Designing a helical minibinder for a bacterial DUF4259 protein

Target, a bacterial DUF4259 domain-containing protein: MGDWGNNPWDNDAAADWFHRFWSDTDKSNFEFLISEINNFNPDTDRYDAVRAACYILQTLGIPHVWPVKHLDILKETLEKALLILTNMINPPNDKWLFLEDCDDEMLHAISEQITAIKLRLEELA

Starting binder, 82 residues: NEEGESEEEIEKEEELEKKQEKLREAFIKELKKIIELQIALGRRGKNPGKKDKTKEHDKKEINRLYSEPEKLLREFKELLRQ

The two are predicted to dock like this:
């Protein structure tokens, strides 16, 4: 009973992740986002949470919006996000079998995120 | 000090950076509103909502709210071009 749709915000894990991201207590929310993506471990981490992180990245991952202090890692973060989302759809091994019983609507939702991340990468080129 | 115009240029750059930071903050704030509304609407869908009209109003509100981030993004691009 922890999800209600296939969008990156349609579950309790994503909602918890967004709540943490919007917390301004230590002003390190972009470091939190970057770490979620660049340090993602398919053995231990939640695919719902990293999908939420990827949604923020696909939306804010534009050089004139992204924090200046993190511009040097923006492309790498986008590339890692693309790899993570692609591995969800085409698992290279059993560690990536997050979507075993999902339907085509979930695959489509993740593919839309992949398309948005690719657009951000093309805009950097 | 050989760069009197350099000091004026530094002050203009600082003013532009402050404008850029305010636009970034506004953009992030609008995105937060949209995401929070999307989550709230999804959770209401788990409870038997009585009317499709409620969902249609919420879709219109989301679409209206999204126009503000687009506008802010255009302002970013214009500011950086200067």
């Amino acid at each position: 009973m922890g999800d209600w749709g296939n969008n990156p915000w349609d579950n309790d894990a994503a909602a918890d992740w967004f709540h943490r991201f919007w917390s301004d207590t230590d002003k390190s929310n972009f470091e939190f986002l970057i770490s979620e993506i660049n340090n993602f471990n398919p053995d231990t981490d939640r695919y719902d949470a990293v999908r939420a992180a990827c949604y923020i990245l696909q939306t804010l991952g534009i050089p004139h919006v992204w924090p200046v202090k993190h511009l040097d890692i923006l492309k790498e973060t986008l590339e890692k996000a693309l790899l993570i989302l692609t591995n969800m759809i085409n698992p290279p091994n059993d560690k990536w079998l997050f979507l075993e019983d999902c339907d085509d609507e979930m695959l489509h939702a993740i593919s839309e995120q992949i398309t948005a991340i690719k657009l951000r990468l093309e805009e950097l080129a | 000090n050989e760069e009197g115009e350099s000091e004026e240029e530094i002050e203009k750059e600082e003013e532009l950076e402050k404008k850029q930071e305010k636009l970034r903050e506004a953009f992030i704030k609008e995105l937060k509103k949209i995401i929070e509304l999307q989550i709230a609407l999804g959770r209401r869908g788990k409870n038997p909502g009585k009317k499709d009209k409620t969902k249609e109003h919420d879709k219109k509100e989301i679409n209206r709210l999204y126009s503000e981030p687009e506008k802010l993004l255009r302002e970013f691009k214009e500011l950086l071009r200067q």

The site on the target combines a hydrophobic surface formed by helices (Phe18, Trp22, Phe30, Tyr55, Thr59, Leu60), an N-terminal region (Trp4, Trp9, Asp12), and a loop running from Ile62 to Pro67. The binder lays its first helix across all three, while its second helix meets the loop. All structures and binding effects here are predictions, not measurements.

Each variant is built on, and compared with, the best design so far, initially the starting binder. Replacements are always in the binder.

1. Introduced into the binder, phenylalanine in place of Gly42 and asparagine in place of Leu73 give a predicted affinity that is severely compromised. Gly42 only grazes the target's Trp4, and Leu73 rests against the target's Ile62. The variant cannot be placed reliably, so its own contacts are unknown. A ring may not fit where glycine sat, and polar asparagine is a poor partner for isoleucine.

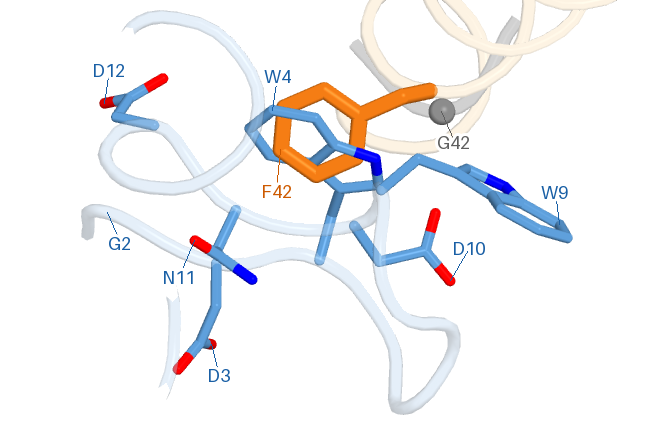
Phenylalanine in place of Gly42, overlaid on the earlier pose near target Trp4, Trp9 and Asp10, with the old residue gray, the new one orange and the target's residues blue. In every panel, a dashed line is a polar contact in that particular model; a bond that most other predictions lack is treated as absent in the text.

2. Consequence of leucine in place of Arg24 and threonine in place of Phe76: weakened predicted binding. Arg24 lies against the target's Val65 and hydrogen-bonds to its backbone, while Phe76 covers the target's His64 and Val65. No dependable pose emerges. Leucine's side chain cannot donate that bond and threonine covers less surface, so both may loosen the hold on the loop.

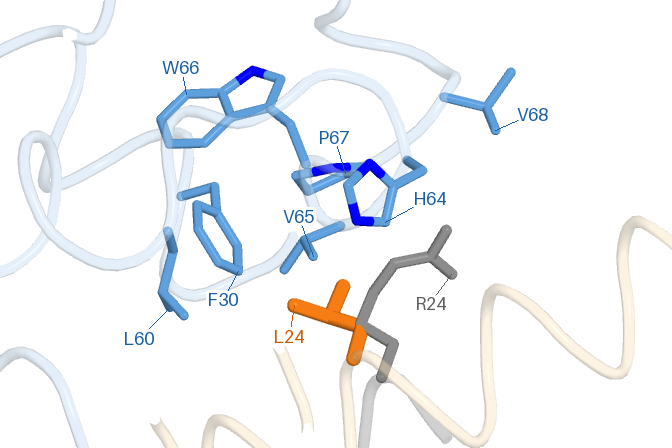
Leucine in place of Arg24, with target His64, Val65 and Trp66.

3. For this binder, combining glycine in place of Arg24, leucine in place of Gly42, valine in place of Phe76 and leucine in place of Lys77 is predicted to hinder binding greatly. Arg24, Phe76 and Lys77 all touch the target's loop at His64 or Val65. The new arrangement is uncertain, but trimming these side chains while adding bulk beside the target's Trp4 could disturb both ends of the interface.

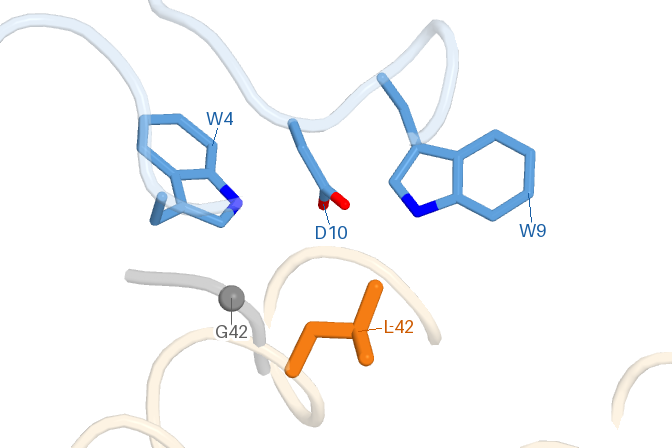
Leucine in place of Gly42, overlaid on the earlier pose near target Trp4, Trp9 and Asp10.

4. Assuming the binder acquires tyrosine in place of Arg24 and aspartate in place of Ile35, the modelled complex will be far less stable. Ile35 nestles among the target's Phe18, Trp22 and Tyr55, where burying a carboxylate should be costly. Tyrosine may also miss arginine's backbone bond to the target's loop. With no trustworthy pose, both explanations remain inferences.

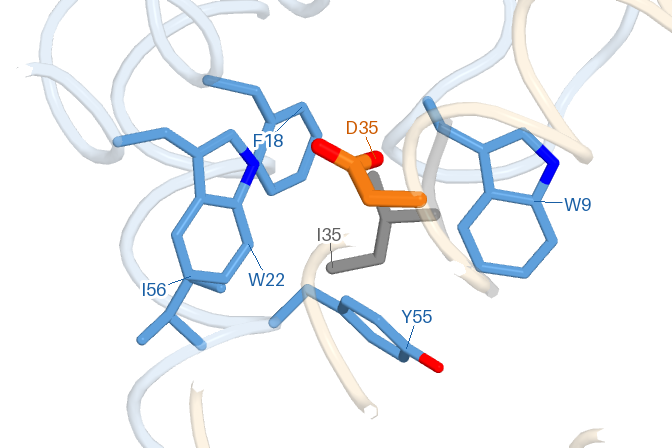
Aspartate in place of Ile35, overlaid on the earlier pose near target Phe18, Trp22 and Tyr55.

5. The variant with aspartate in place of Gln20 and valine in place of Arg43 is predicted to bind much less strongly. Gln20 merely brushes the target's His64, whereas Arg43 leans on the target's Trp4 and forms a salt bridge with its Asp12. Valine has neither the reach nor the charge for this, making it the likelier cause, although the binding mode is unresolved.

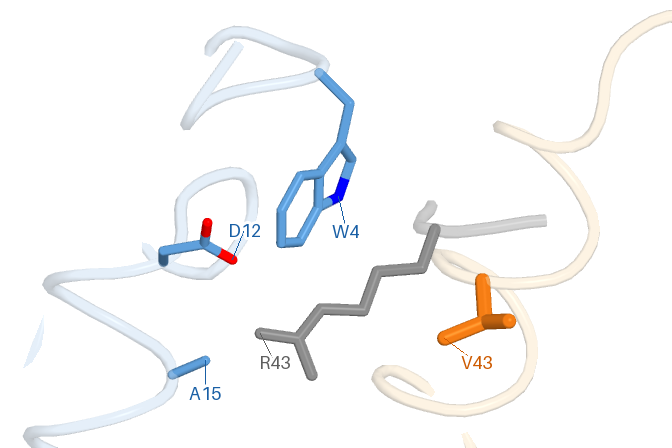
Valine in place of Arg43, overlaid on the earlier pose near target Trp4, Asp12 and Ala15.

6. Introduced together, leucine in place of Ile39 and leucine in place of Gly42 give a computed affinity that is sharply reduced. Ile39 fits against the target's Trp4, Trp9 and Ala15, with Gly42 one helical turn away. The variant finds no convincing position. Both replacements are nonpolar, so shape or crowding may be the difficulty.

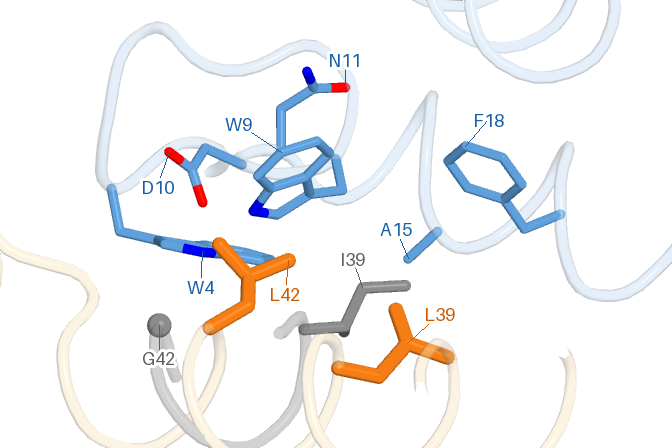
Leucines in place of Ile39 and Gly42, overlaid on the earlier pose near target Trp4, Trp9 and Ala15.

7. Consequence of lysine in place of Arg24 and leucine in place of Lys32: greatly weakened binding in the prediction. Lysine keeps the charge that Arg24 brings to the target's Val65 backbone, but lacks its flat, multi-donor guanidinium group. Branched leucine may also sit differently from Lys32 on the target's Trp22. The pose is too uncertain to separate these possibilities.

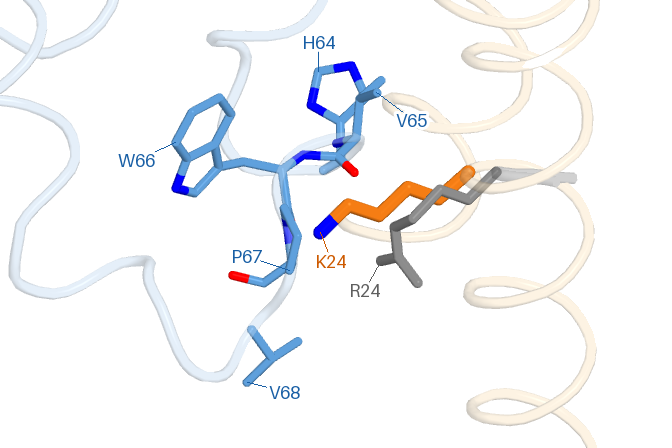
Lysine in place of Arg24, overlaid on the earlier pose near target His64, Val65 and Trp66.

8. For this binder, phenylalanine in place of Ile28, valine in place of Gln38, glutamate in place of Ile39 and arginine in place of Lys46 are together expected to hinder binding severely. Ile28 touches the target's Trp22, Phe30 and Leu60, and the other three line its N-terminal region. No reliable complex results. A charge among the target's Trp4, Trp9 and Ala15 is one plausible cause, and crowding at position 28 is another.

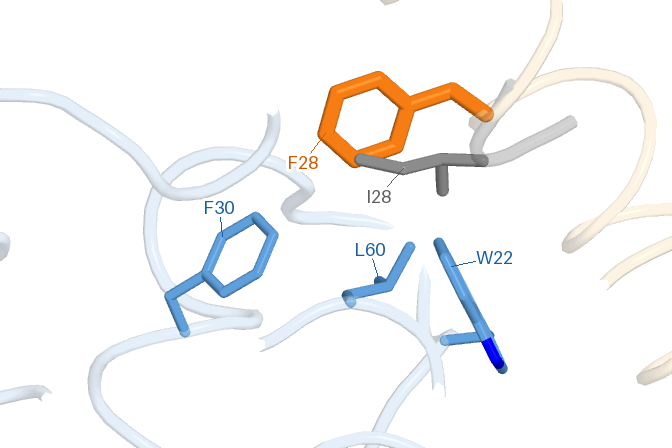
Phenylalanine in place of Ile28, with target Trp22, Phe30 and Leu60.

9. Assuming the binder acquires glutamate in place of Gln20, phenylalanine in place of Leu31, histidine in place of Lys32 and valine in place of Ile35, the modelled complex will be more stable. Leu31 reached only the target's Thr59, but Phe31 spreads across its Trp22, Tyr55, Ile56, Thr59 and Leu60. The smaller Val35 keeps the target's Phe18 and Tyr55 while losing Trp22, which His32 still touches. Glu20 makes no lasting contact.

The binder also shifts: Gln38 gains a hydrogen bond to the target's Tyr55, Arg24 moves its bond to the target's His64 backbone, and Ile28 trades the target's Phe30 for Val65. Better filling of the hydrophobic surface is a reasonable explanation, though no replacement is tested alone. All four are carried forward.

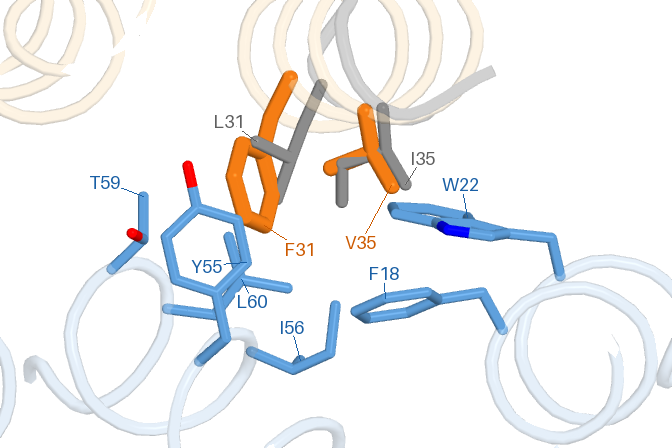
Phenylalanine in place of Leu31 and valine in place of Ile35, with target Phe18, Trp22, Tyr55 and Leu60.

10. The variant with tyrosines in place of Arg24 and Phe27, alanine in place of Gly42 and isoleucine in place of Arg43 is predicted to bind far less strongly. Its placement is unclear. It gives up the arginines that bond to the target's His64 backbone and Asp12, and adds a hydroxyl to a ring that lay on the target's nonpolar Leu60 and Val65. Any of these could contribute.

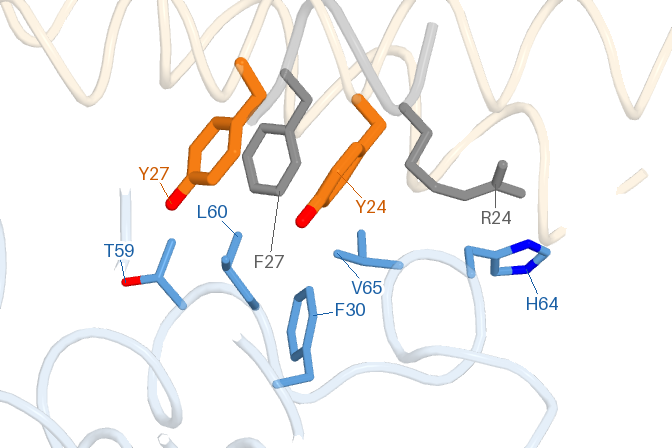
Tyrosines in place of Phe27 and Arg24, overlaid on the earlier pose near target Leu60, His64 and Val65.

11. Introduced into the binder, asparagine in place of Arg24, aspartate in place of Gln38, phenylalanine in place of Tyr66 and isoleucine in place of Leu73 give a much poorer predicted affinity. The shorter side chains at 24 and 38 may fall short of their hydrogen-bond partners, the target's His64 backbone and Tyr55. Tyr66 touched the target's Trp9 and Glu112, and Leu73 its Ile62. Without a credible pose, the fate of these contacts is unknown.

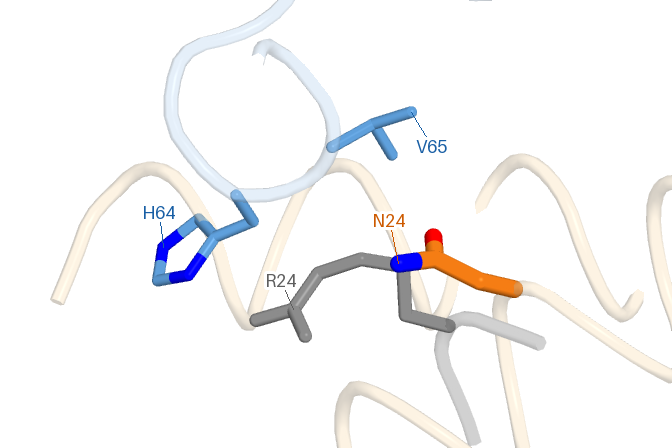
Asparagine in place of Arg24, overlaid on the earlier pose near target His64 and Val65.

12. Consequence of methionine in place of Ile28 and asparagine in place of Gln82: weakened computed binding. Ile28 touched the target's Trp22 and Val65, while Met28 reaches its Phe21, Trp22, Phe30 and Leu60. Position 82 stays off the interface. Elsewhere, Val35 exchanges the target's Tyr55 for Trp22, Tyr66 loses the target's Glu112, and Phe76 loses its contact with the target's Ile62. Broader contact at one position may thus come at the expense of the overall fit.

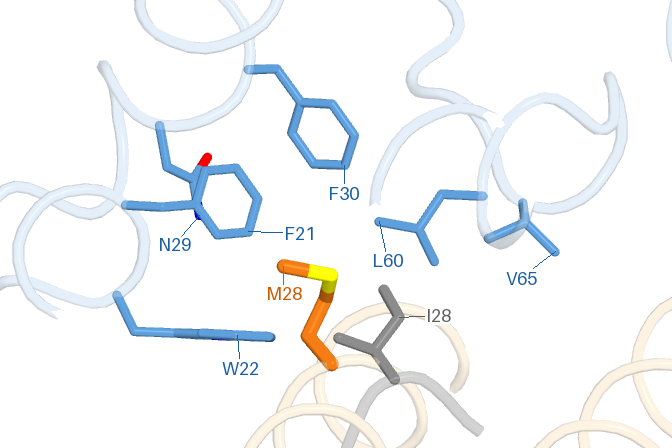
Methionine in place of Ile28, with target Phe21, Trp22, Phe30 and Leu60.

13. For this binder, methionines in place of both Phe27 and Ile28 are predicted to hinder binding greatly. The original pair covers the target's Trp22, Leu60 and Val65, and the variant has no well-defined pose. Met28 also featured in the weaker variant 12, which makes it a suspect. Two adjacent flexible side chains may define the surface poorly, but this says little about Met27 alone.

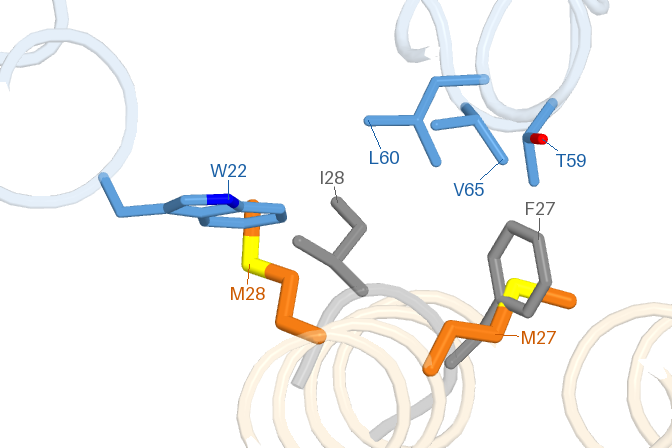
Methionines in place of Ile28 and Phe27, overlaid on the earlier pose near target Trp22, Leu60 and Val65.

14. Assuming the binder acquires isoleucine in place of Leu16 and methionine in place of Pro69, the complex is expected to be more stable. Position 16 has no persistent target contact, and Met69, like the proline, only skims the target's Thr59, so direct contacts do not explain the gain. Removing a proline may let the second helix settle differently. Tyr66 now hydrogen-bonds to the target's Tyr55, Phe27 reaches the target's Ile62, and Val35 regains the target's Trp22. Contacts from Ile28 to that tryptophan, and from Tyr66 and Glu70 to the target's Glu112 and Arg120, disappear. Both replacements are kept.

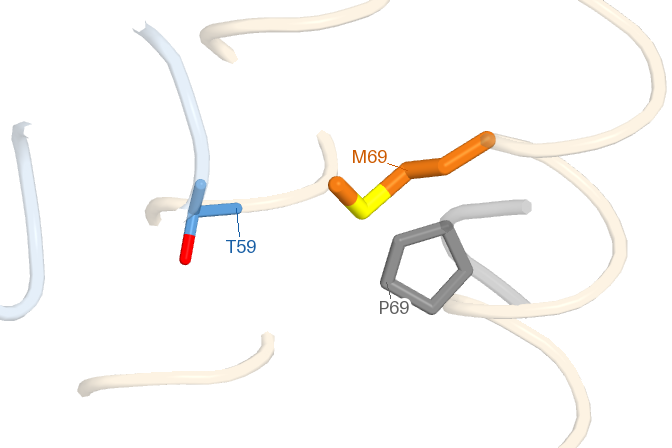
Methionine in place of Pro69 beside target Thr59, with the old binder overlaid on the new pose.

15. The variant with methionine in place of Phe27 and alanine in place of Arg74 is predicted to bind more strongly. Phe27 touched the target's Leu60, Ile62 and Val65, whereas Met27 retains only Val65, and position 74 remains clear of the target. Ile28 loses the target's Leu60 and Val65, but Glu20 now hydrogen-bonds to the target's His64 and Leu23 meets its Val65. The slimmer side chain may let the helix settle against the loop, and alanine may favor the helical fold. Unlike in variant 13, Met27 here has Ile28 beside it, along with Ile16 and Met69. This becomes the best design so far.

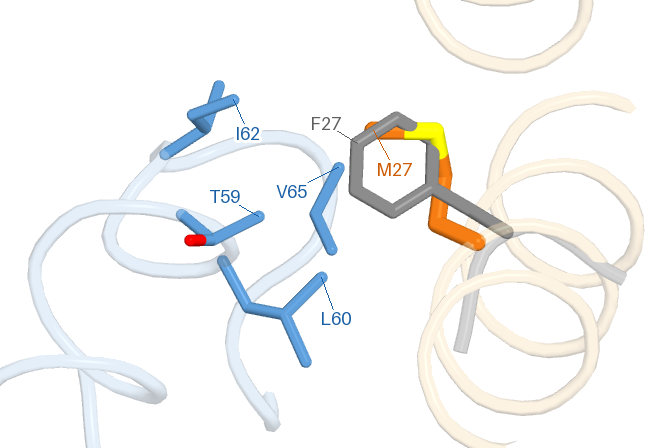
Methionine in place of Phe27, with target Leu60, Ile62 and Val65.

16. Introduced into the binder, asparagine in place of Gly42 and phenylalanine in place of Tyr66 give a modelled affinity that is badly compromised. Phenylalanine lacks the hydroxyl with which Tyr66 bonds to the target's Tyr55, and asparagine adds bulk close to the target's Trp4 and Asp10. Either could account for the loss, as the binder's position can no longer be pinned down.

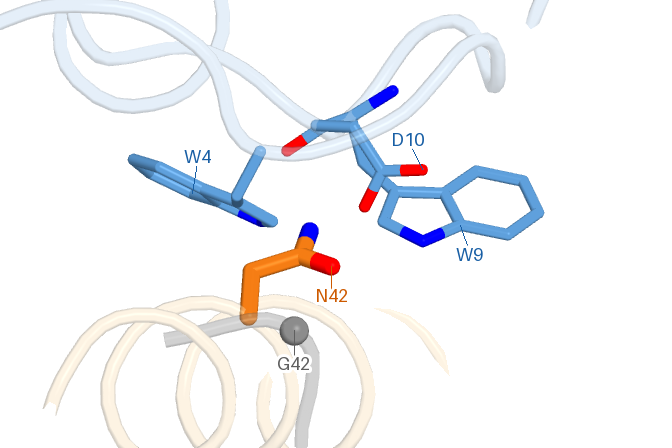
Asparagine in place of Gly42, overlaid on the earlier pose near target Trp4, Trp9 and Asp10.

17. Consequence of valine in place of Gln38 and phenylalanine in place of Leu80: much weaker predicted binding. Gln38 lay against the target's Trp9 and hydrogen-bonded to its Tyr55, and Leu80 touched the target's His64. The binder now adopts a different pose, with Val38 near the target's Phe32, Leu33 and Ala52, and Phe80 on its Ala13, Ala14 and Trp17. Losing the glutamine's hydrogen bond may help dislodge it from the original arrangement.

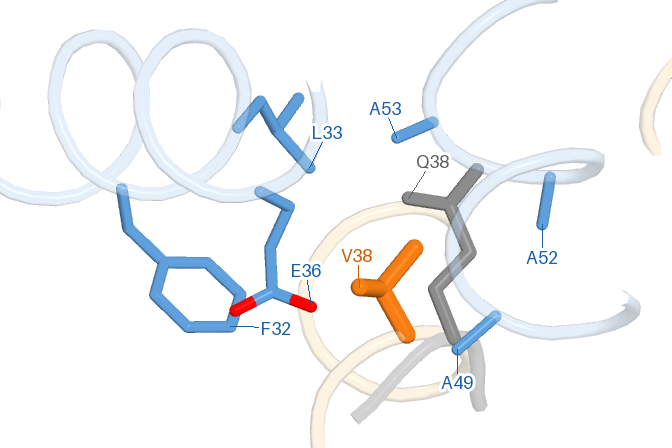
Valine in place of Gln38 near target Phe32, Leu33 and Ala52, with the old binder overlaid on the new pose.

18. For this binder, arginine in place of Ile10 and alanine in place of Lys60 are predicted to be roughly binding-neutral. Neither position engages the target steadily before or after, which probably explains the tolerance. The replacements are not carried forward.

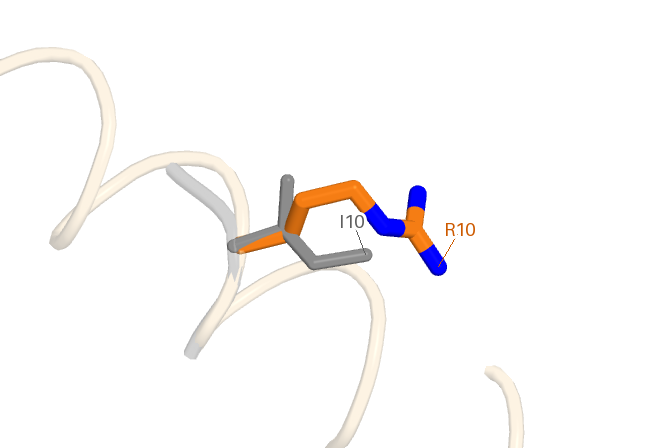
Arginine in place of Ile10, with no target residue near enough to be drawn.

19. Assuming the binder acquires glutamine in place of Met27, aspartate in place of Glu36, phenylalanine in place of Ile39 and glutamine in place of Phe76, the computed complex will be far less stable. Polar amides replace the nonpolar side chains on the target's Val65 and His64, and a ring may be too large where Ile39 met the target's Ala15. Glu36 had no regular target partner. No firm pose is available to test these ideas.

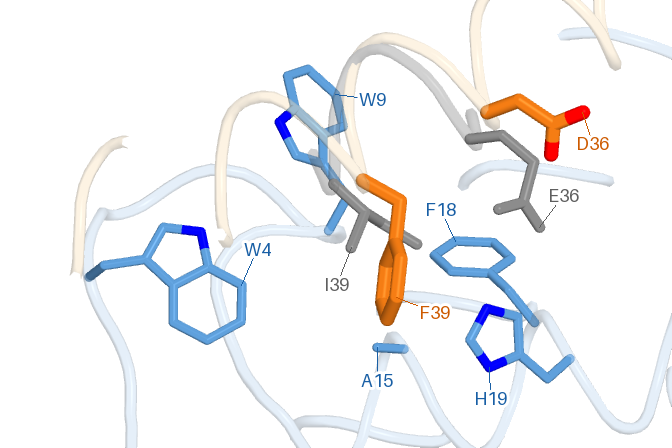
Phenylalanine in place of Ile39 and aspartate in place of Glu36, overlaid on the earlier pose near target Ala15, Phe18 and His19.

The best design overall is variant 15. It is predicted to bind far better than the starting binder, through a confidently modelled interface, and differs from it by Ile16, Glu20, Met27, Phe31, His32, Val35, Met69 and Ala74.

Final sequence: NEEGESEEEIEKEEEIEKKEEKLREAMIKEFHKIVELQIALGRRGKNPGKKDKTKEHDKKEINRLYSEMEKLLAEFKELLRQ

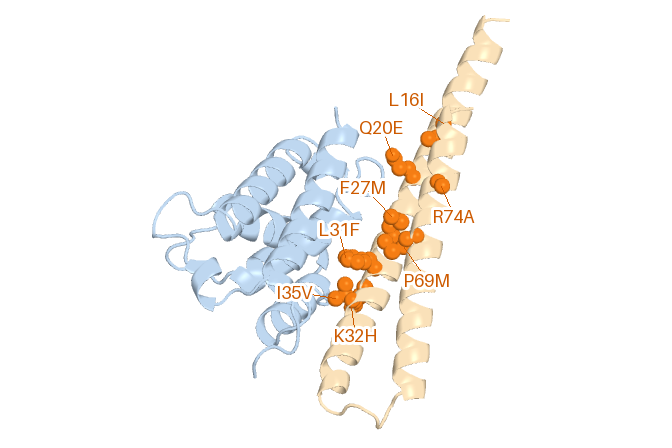
The whole final complex, with the target pale blue, the binder pale orange and the side chains that differ from the start as orange spheres.

What does this target want from a binder? Since replacements always came in groups, the answer rests on patterns. At the center, the predictions favor an aromatic ring at binder position 31, against the target's Trp22, Tyr55 and Leu60. Compact branched side chains surround it, Ile28 on the target's Phe30 and Val35 on its Phe18, while His32 lies on the target's Trp22. Gln38 and Tyr66 supply hydrogen bonds to the target's Tyr55.

At the target's Ile62 to Trp66 loop, the predictions favor Arg24 for backbone hydrogen bonds, Glu20 as a partner for the target's His64, and nonpolar cover from Leu23, Met27, Leu73, Phe76 and Leu80. At the target's N-terminal region, they favor Ile39 beside its Ala15, glycine at 42, Lys46 on its Trp4, and Arg43 paired with its Asp12.

They disfavor acidic side chains at 35 and 39, anything larger than glycine at 42, methionine or phenylalanine at 28, and smaller or polar residues at 76. Every variant that replaces Arg24, Gln38, Arg43 or Tyr66 is also predicted to bind less well, so the predictions favor keeping these polar anchors around a closely fitted hydrophobic center.